An antibody Fv against the toxin RelE

A tyrosine on a helix of RelE, an addiction module toxin from a Chromatiales bacterium, gave this site its character, offering a ring to pack against and a hydroxyl for hydrogen bonding. All structures and binding effects here were computed, and none was tested experimentally.

Target sequence: MKLSFTSRASDDVQSIARFYARLHRSLGVDFINELYRTVSHLPANPELAPRVFRAYRRLTLRRFPYYVIYRIDREANLIRIAAVFHQHRRPDDWRGRVEEPTATYKITRIAA

Starting Fv: VH: EVQLVESGGGLVQPGGSLRLSCAASGYTSTIYLVHWVRQAPGKGLEWIGGIDPSSGITIFSPKFKGRFTISADTSKNTAYLQMNSLRAEDTAVYYCARLDPETLMEYWGQGTLVTVSS VL: DIQMTQSPSSLSASVGDRVTITCRASSSDISLDVHWYQQKPGKAPKLLIYSTTNLQSGVPSRFSGSRSGTDFTLTISSLQPEDFATYYCQQSNSNNTFGQGTKVEIK

Folding the sequences together gives this model.
């Protein structure tokens, strides 16, 4: 099973990394590394996180105060990452996004 | 209007300690970063370090690591700079700054003077 | 550790002049970002340019930032009376070091 990020989820990751880089660039790098390390567990254990909204599940980052929203697409054999957002944000910020019928996904290679 | 106010500055003897506070008003977001910058009289700006209050993640310039610590109390909308083993060369105006991740606005306080002198 | 060597240390200019201030980084890392601050006497610094080229909200468009190799440049296309101040660059890749500052004075 492979990982796929929506275009908006990829934008989320980039925006958060840039935000932390304003404090110190190493924090932006650390965020990226933790995000990919954490989601790299999903192909081997897709049901790692509990469902929180319809088919979507919420995975918590350890060091950074962010959630990863994903679903399992068994027909496509993909883990689809739909959003990455701050744990203090309202769920409505991403729930509207994942209800859109034209969501775009791309396959992302897991960093070794 | 967002306002940051530093406090806790003053005169302290070499080897002493001081805790600076940075309190915000008019800022309703709970998602922000804080960093501390100082400026010795007639000198340039020097970055000390910063914190993400939501997680407690801190980062420091190696120059200050071990003598200074940064903390935050989100319930008081306040960040702190604890300074220990103070030296004459630590005499400066100390600024706090706050970065909002959504607007990318950077807010600064007016600074608080710390004088380290016998 | 990345040092930022800022030049000139001071300059005199007239209203309407084009002003250029340069910071040279000790690192050629392509990912290096530089921020530009304005500071007036007795006031806190004000962010002008973040991440090398991006204008902070509320900053006039006469300010711009650019990079060529290890040289980072702040440009004021037409100097105004309110622009007489000291300017600092800052890199945020390693220890967030500032340049030494450039004082812009009225001629």
């Amino acid at each position: 099973m492979k990982l796929s990020f929506t275009s908006r989820a990829s934008d989320d990751v980039q925006s958060i990394a840039r935000f932390y880089a304003r404090l110190h660039r190493s924090l932006g790098v650390d965020f990226i590394n933790e995000l990919y390390r954490t989601v790299s567990h999903l192909p081997a254990n897709p049901e790692l996180a509990p469902r929180v909204f319809r088919a979507y599940r919420r995975l918590t980052l350890r060091r950074f105060p962010y959630y990863v929203i994903y679903r399992i697409d068994r027909e496509a054999n993909l883990i689809r990452i739909a959003a990455v957002f701050h744990q203090h944000r309202r769920p409505d910020d991403w729930r509207g996004r994942v209800e859109e019928p034209t969501a775009t996904y791309k396959i992302t290679r897991i960093a070794a | 209007e967002v306002q940051l106010v530093e406090s806790g500055g003053g005169l302290v003897q070499p080897g002493g300690s001081l805790r600076l506070s940075c309190a915000a008003s008019g800022y309703t977001s709970t998602i922000y970063l804080v960093h501390w910058v100082r400026q010795a009289p007639g000198k340039g700006l020097e970055w000390i370090g910063g914190i993400d209050p939501s997680s407690g993640i801190t980062i420091f310039s190696p120059k200050f690591k071990g003598r200074f610590t940064i903390s935050a109390d989100t319930s008081k909308n306040t960040a702190y700079l604890q300074m220990n083993s103070l030296r004459a060369e630590d005499t400066a105006v100390y600024y706090c700054a706050r970065l909002d991740p959504e607007t990318l606005m950077e807010y600064w306080g007016q600074g608080t003077l710390v004088t380290v002198s016998s | 550790d990345i040092q930022m060597t800022q030049s000139p240390s001071s300059l005199s200019a007239s209203v309407g002049d084009r002003v250029t201030i340069t910071c040279r980084a000790s690192s050629s890392d392509i990912s290096l970002d530089v921020h530009w601050y304005q500071q007036k006497p007795g006031k806190a610094p004000k962010l002008l340019i973040y991440s090398t080229t991006n204008l902070q909200s509320g900053v006039p468009s006469r300010f711009s930032g650019s990079r060529s190799g290890t040289d980072f440049t702040l440009t004021i296309s037409s100097l105004q009376p309110e622009d007489f101040a000291t300017y600092y660059c800052q890199q945020s890749n390693s220890n967030n070091t500032f340049g030494q500052g450039t004082k812009v004075e009225i001629k």

Numbering is sequential along each chain. Binder residues are marked heavy-chain or light-chain, and the rest belong to the target.

That tyrosine, Tyr20, formed a hydrophobic patch with Phe19, Leu23 and Leu27. The heavy chain covered it and reached the loops around Pro65 and His88, while the light chain made mostly polar contacts from Ala21 to Arg25.

The first trial was heavy-chain I57V, in CDR-H2, where isoleucine lay against Leu27, Arg63 and Phe64. Basically, the edit pushed predicted binding downward, and it was dropped. Valine kept only Leu27, probably lacking the reach for the loop.

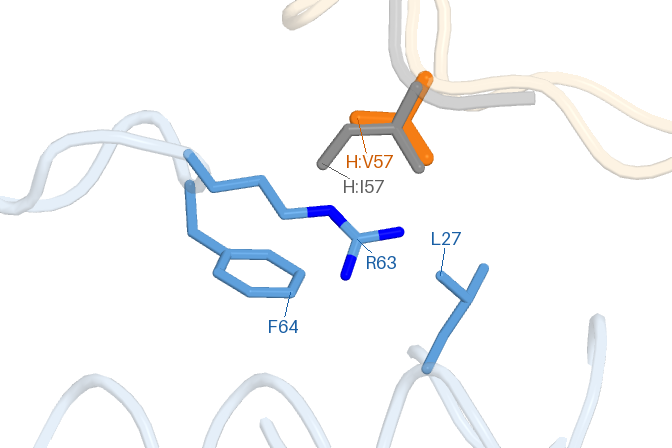
Heavy-chain I57V beside Leu27, Arg63 and Phe64, with the old side chain gray, the new one orange and target residues blue. Dashes in these pictures mark polar contacts in a single prediction; some don't hold up in repeat predictions, and the text doesn't count them.

Light-chain Y50F took the hydroxyl off a framework tyrosine resting on Arg22. Carrying it, the binder was essentially unchanged in modelled binding relative to the running best, which stayed in place. Phenylalanine only grazed Arg22, and heavy-chain Thr30 stopped packing against His88, so neither contact seemed decisive.

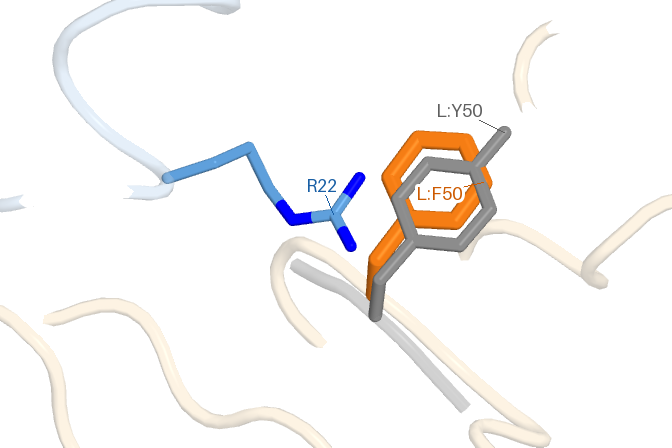
Light-chain Y50F beside Arg22.

Heavy-chain S55D came with light-chain N96M. The serine had touched Pro65, and the asparagine had hydrogen-bonded to the Leu23 backbone. If I had to sum up the prediction, it'd be far worse. The binder could not be placed reliably, leaving no way to apportion blame, and both edits were discarded.

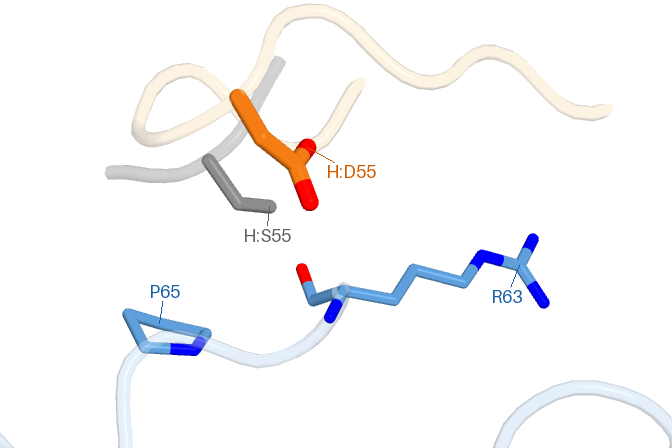
Heavy-chain S55D near Arg63 and Pro65, overlaid on the earlier design's pose.

Heavy-chain L33M changed the CDR-H1 leucine seated among Phe19, Tyr20 and Leu23. With it, the Fv was predicted to be a much weaker binder than the running best, so leucine stayed. No dependable pose emerged. Methionine is also hydrophobic, but longer and more flexible, so I suspected shape mattered.

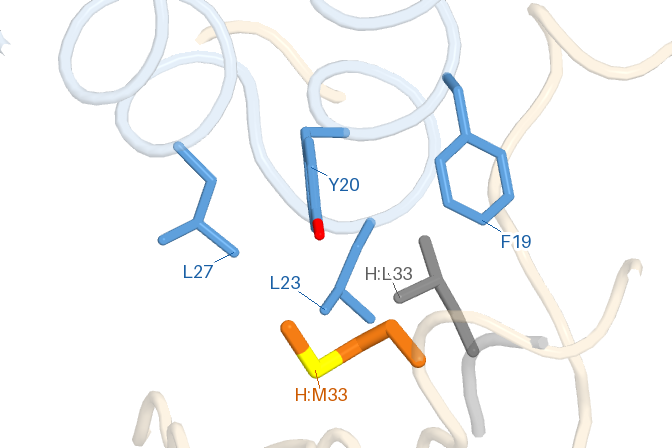
Heavy-chain L33M among Phe19, Tyr20, Leu23 and Leu27, overlaid on the earlier pose.

Light-chain N95G removed a CDR-L3 side chain that just brushed His24. This pushed computed binding upward and gave a new running best. The glycine backbone hydrogen-bonded to His24, perhaps because a small, flexible residue let the loop settle against the histidine.

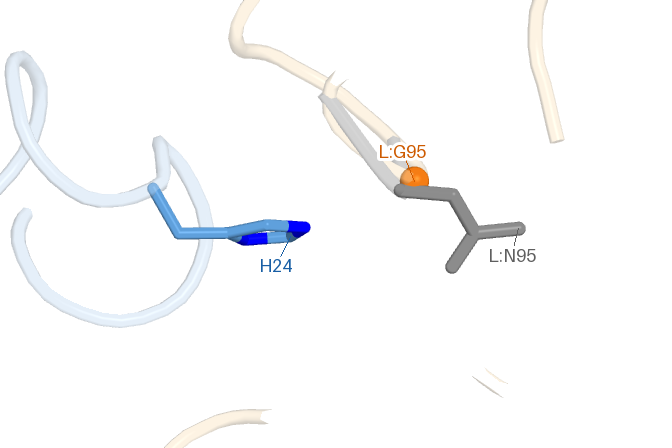
Light-chain N95G beside His24.

Light-chain S92T added a methyl to a serine that shared a backbone-to-backbone hydrogen bond with Arg25. Carrying it, the binder was level with the running best in predicted binding, and serine stayed. Threonine kept that bond and added one to the Ala21 backbone, with no evident benefit.

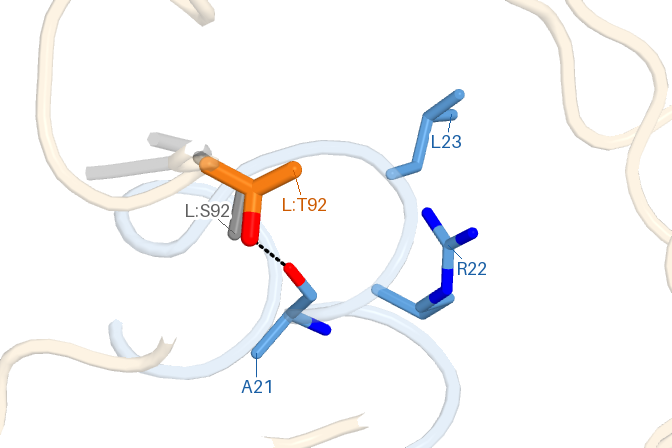
Light-chain S92T near Ala21, Arg22 and Leu23.

Light-chain G95L replaced the glycine whose backbone bonded to His24. In short, the prediction was much worse, and glycine remained. There was no trustworthy pose to inspect, but leucine may have crowded the loop or restricted its backbone.

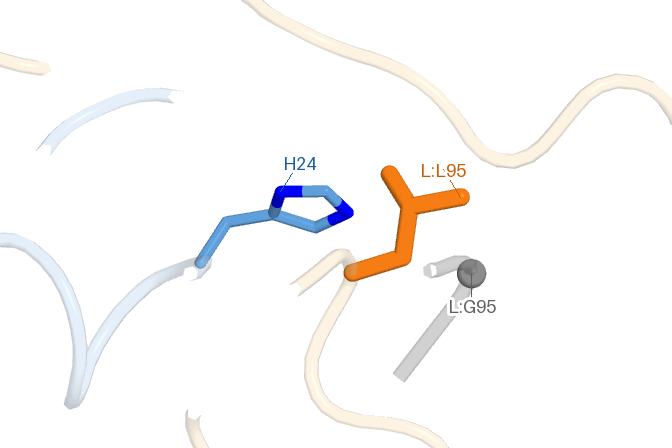
Light-chain G95L beside His24, overlaid on the earlier pose.

Heavy-chain L33I put an isomer in place of the leucine touching Phe19, Tyr20 and Leu23. This Fv was expected to bind more weakly than the running best and was set aside. Isoleucine kept Phe19 and Leu23 but lost Tyr20, while heavy-chain Thr30 and Ile31 stopped packing against His88. Branching nearer the backbone apparently fitted the patch less well.

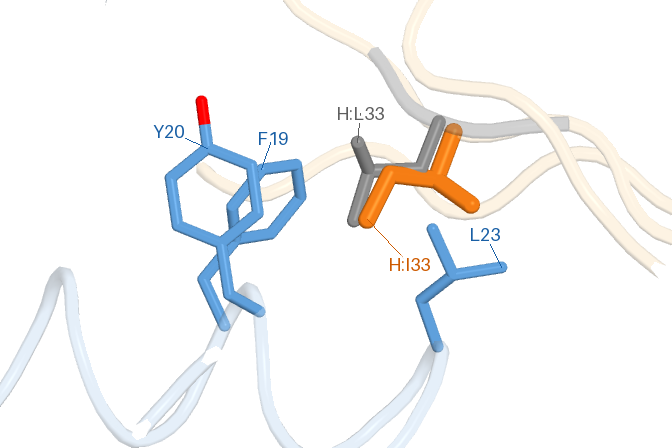
Heavy-chain L33I among Phe19, Tyr20 and Leu23.

Heavy-chain D100G, at a CDR-H3 aspartate skimming Phe19, was paired with light-chain N96F, at the asparagine bonded to the Leu23 backbone. Together they pushed modelled binding downward, and neither was kept. Glycine made no steady contact, phenylalanine met the target's Asn33, and the binder shifted, losing contacts with Tyr20, Pro65 and His88. Either the bulky ring or a looser loop could have moved it.

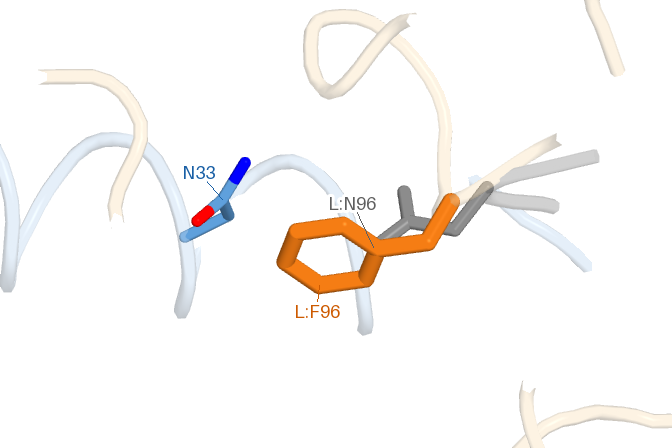
Light-chain N96F beside the target's Asn33, with the old binder overlaid on the new pose.

Heavy-chain E102N and L104F came together in CDR-H3, where the glutamate formed a salt bridge with Arg89 and the leucine grazed Arg22. Carrying both, the binder was improved in predicted binding and became the running best. Neither new residue touched the target consistently, and the salt bridge was gone, so the contacts did not explain the gain or say which edit supplied it.

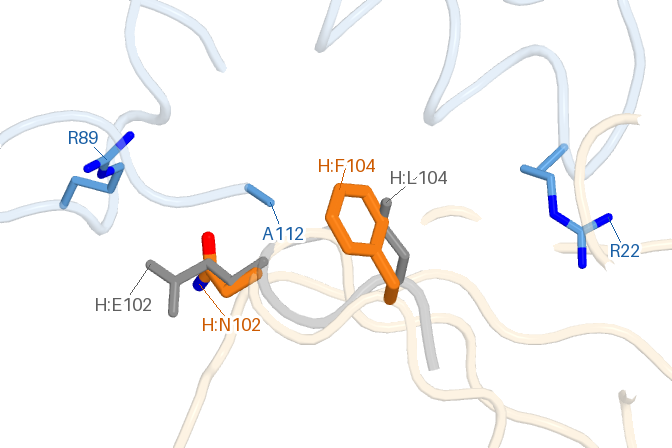
Heavy-chain L104F and E102N with the target's Arg22, Arg89 and Ala112.

Heavy-chain I31L was tried with light-chain S31D. The isoleucine had lain against His86, His88 and Arg89, and the serine had hydrogen-bonded to Arg25. I'd sum up the computed result as far worse, and both were dropped. Aspartate near arginine looked reasonable chemically, but without a reliable pose I could not assign the loss to either edit.

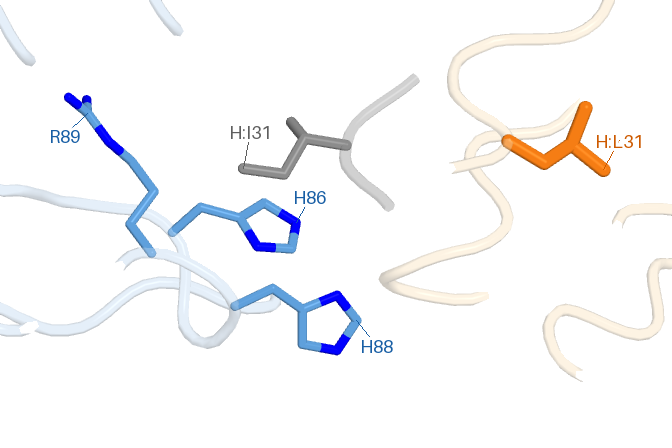
Heavy-chain I31L near His86, His88 and Arg89, overlaid on the earlier pose.

Heavy-chain L33N put an amide where leucine met Phe19, Tyr20 and Leu23. The Fv was modelled as a far weaker binder than the running best and went no further. Asparagine touched Phe19 and Leu23 and bonded to the Phe19 backbone, but lost Tyr20. Elsewhere, contacts with His24, Pro65 and His88 went, though one with Leu27 appeared. The hydrogen bond probably could not repay the cost of burying a polar group.

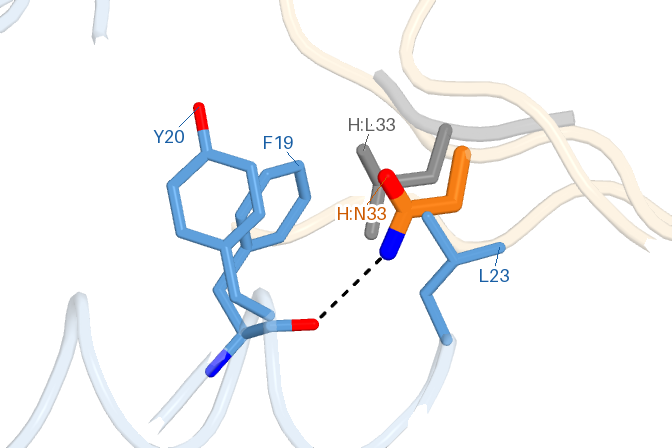
Heavy-chain L33N among Phe19, Tyr20 and Leu23.

Heavy-chain Y32I and L33K changed a tyrosine at the edge of Phe19 and that same leucine. The pair pushed predicted binding sharply downward and was discarded. No convincing pose emerged. A charge in the hydrophobic patch was a plausible cause, though losing the tyrosine may have contributed.

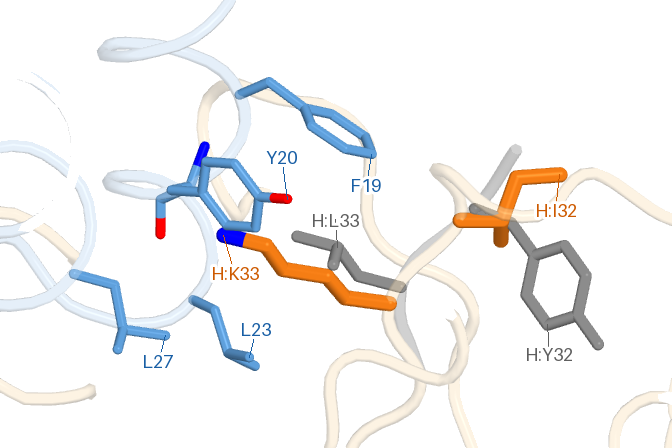
Heavy-chain L33K and Y32I near Phe19, Tyr20, Leu23 and Leu27, overlaid on the earlier pose.

Light-chain N93Y enlarged a residue lying against Arg25. Carrying it, the binder roughly matched the running best in computed binding, so asparagine stayed. Tyrosine leaned on the same arginine and found no new partner.

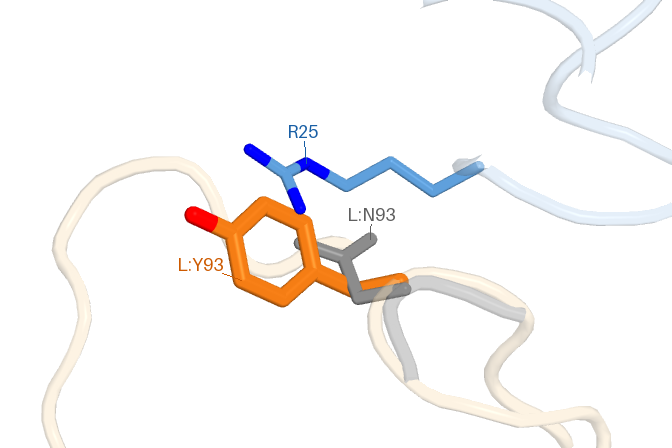
Light-chain N93Y beside Arg25.

Heavy-chain T30S trimmed a threonine that both packed against and hydrogen-bonded to His88. In a word, the prediction was neutral, and the edit was not adopted. Serine scarcely reached His88, suggesting that the threonine's contacts contributed little.

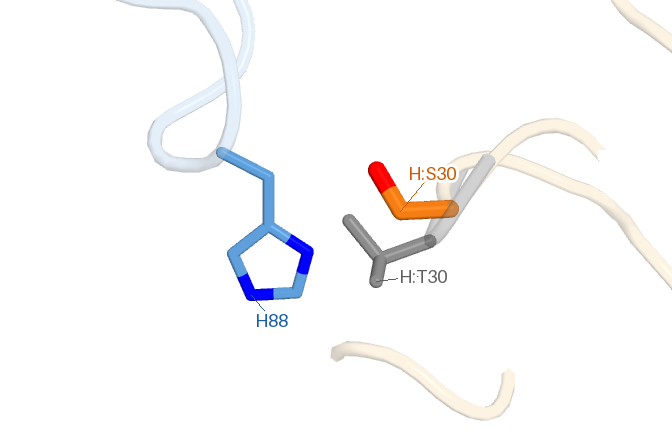
Heavy-chain T30S beside His88.

Heavy-chain D52L replaced the CDR-H2 aspartate that touched and hydrogen-bonded to Tyr20. This Fv was expected to bind far more weakly than the running best, so aspartate stayed. Leucine met Tyr20 and Phe64 in a shifted pose, and the binder gained contacts with Ser15 and Arg22 while losing others with His24, His86 and Arg89. The tyrosine probably needed its polar partner to hold the interface in register.

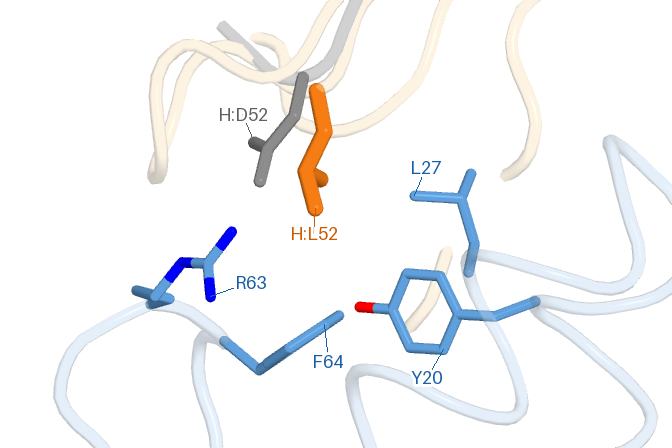
Heavy-chain D52L near Tyr20, Leu27, Arg63 and Phe64, with the old binder overlaid on the new pose.

Heavy-chain P101Y changed a CDR-H3 proline resting on Phe19. Basically, it pushed modelled binding upward, and it joined the running best. Tyrosine spanned Ser15, Ile16 and Phe19, and heavy-chain Ile31 also reached Phe19. The broader cover of the helix likely outweighed the lost hydrogen bond from heavy-chain Thr30 to His88.

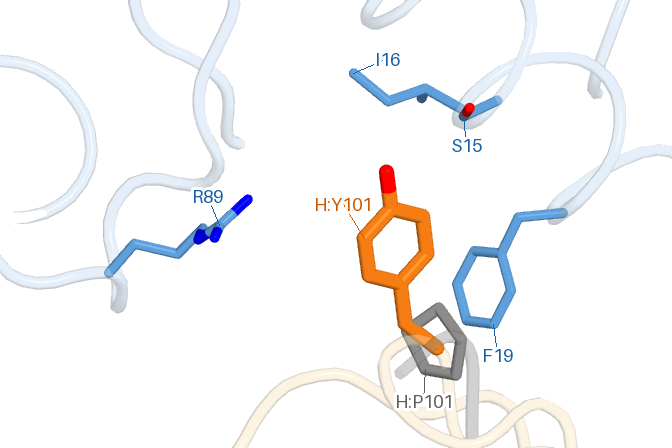
Heavy-chain P101Y with Ser15, Ile16, Phe19 and Arg89.

Light-chain N96G removed the side chain bonded to the Leu23 backbone. Carrying it, the binder was about unchanged in predicted binding, and the running best stood. Glycine merely brushed His24, and light-chain Asp29 lost a salt bridge with Arg25. The asparagine's bond thus seemed dispensable, so the earlier losses involving this position may have come from bulk or from the accompanying edits.

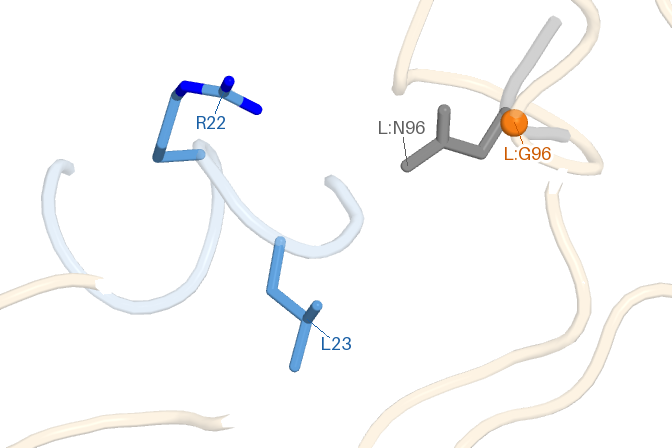
Light-chain N96G near Arg22 and Leu23.

The overall best carried light-chain N95G and heavy-chain P101Y, E102N and L104F. It was predicted to bind far better than the start, with a confidently modelled interface.

Final Fv: VH: EVQLVESGGGLVQPGGSLRLSCAASGYTSTIYLVHWVRQAPGKGLEWIGGIDPSSGITIFSPKFKGRFTISADTSKNTAYLQMNSLRAEDTAVYYCARLDYNTFMEYWGQGTLVTVSS VL: DIQMTQSPSSLSASVGDRVTITCRASSSDISLDVHWYQQKPGKAPKLLIYSTTNLQSGVPSRFSGSRSGTDFTLTISSLQPEDFATYYCQQSNSGNTFGQGTKVEIK

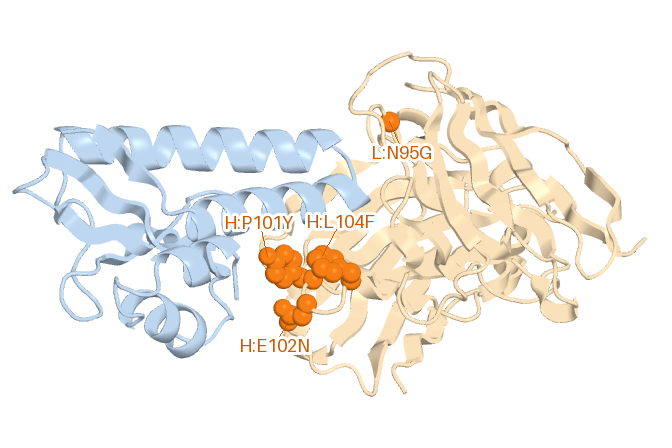
The final complex, with the target pale blue, the binder pale orange and side chains that differ from the start as orange spheres.

The predictions favored a close hydrophobic fit over Phe19, Tyr20 and Leu23, with leucine at heavy-chain 33 and a hydrogen-bonding aspartate for Tyr20 at heavy-chain 52. Around that core they preferred tyrosine at heavy-chain 101, extending toward Ser15 and Ile16, isoleucine at heavy-chain 57, reaching Arg63 and Phe64, and glycine at light-chain 95, presenting its backbone to His24. Heavy-chain Asn102 and Phe104 were favored as a pair, for reasons the contacts left open. The single edits at heavy-chain 30 and light-chain 50, 92, 93 and 96 made little difference. The things to avoid, on these models, were a different shape or polarity at heavy-chain 33, a hydrophobic replacement at heavy-chain 52, a shorter side chain at heavy-chain 57 and bulk at light-chain 95.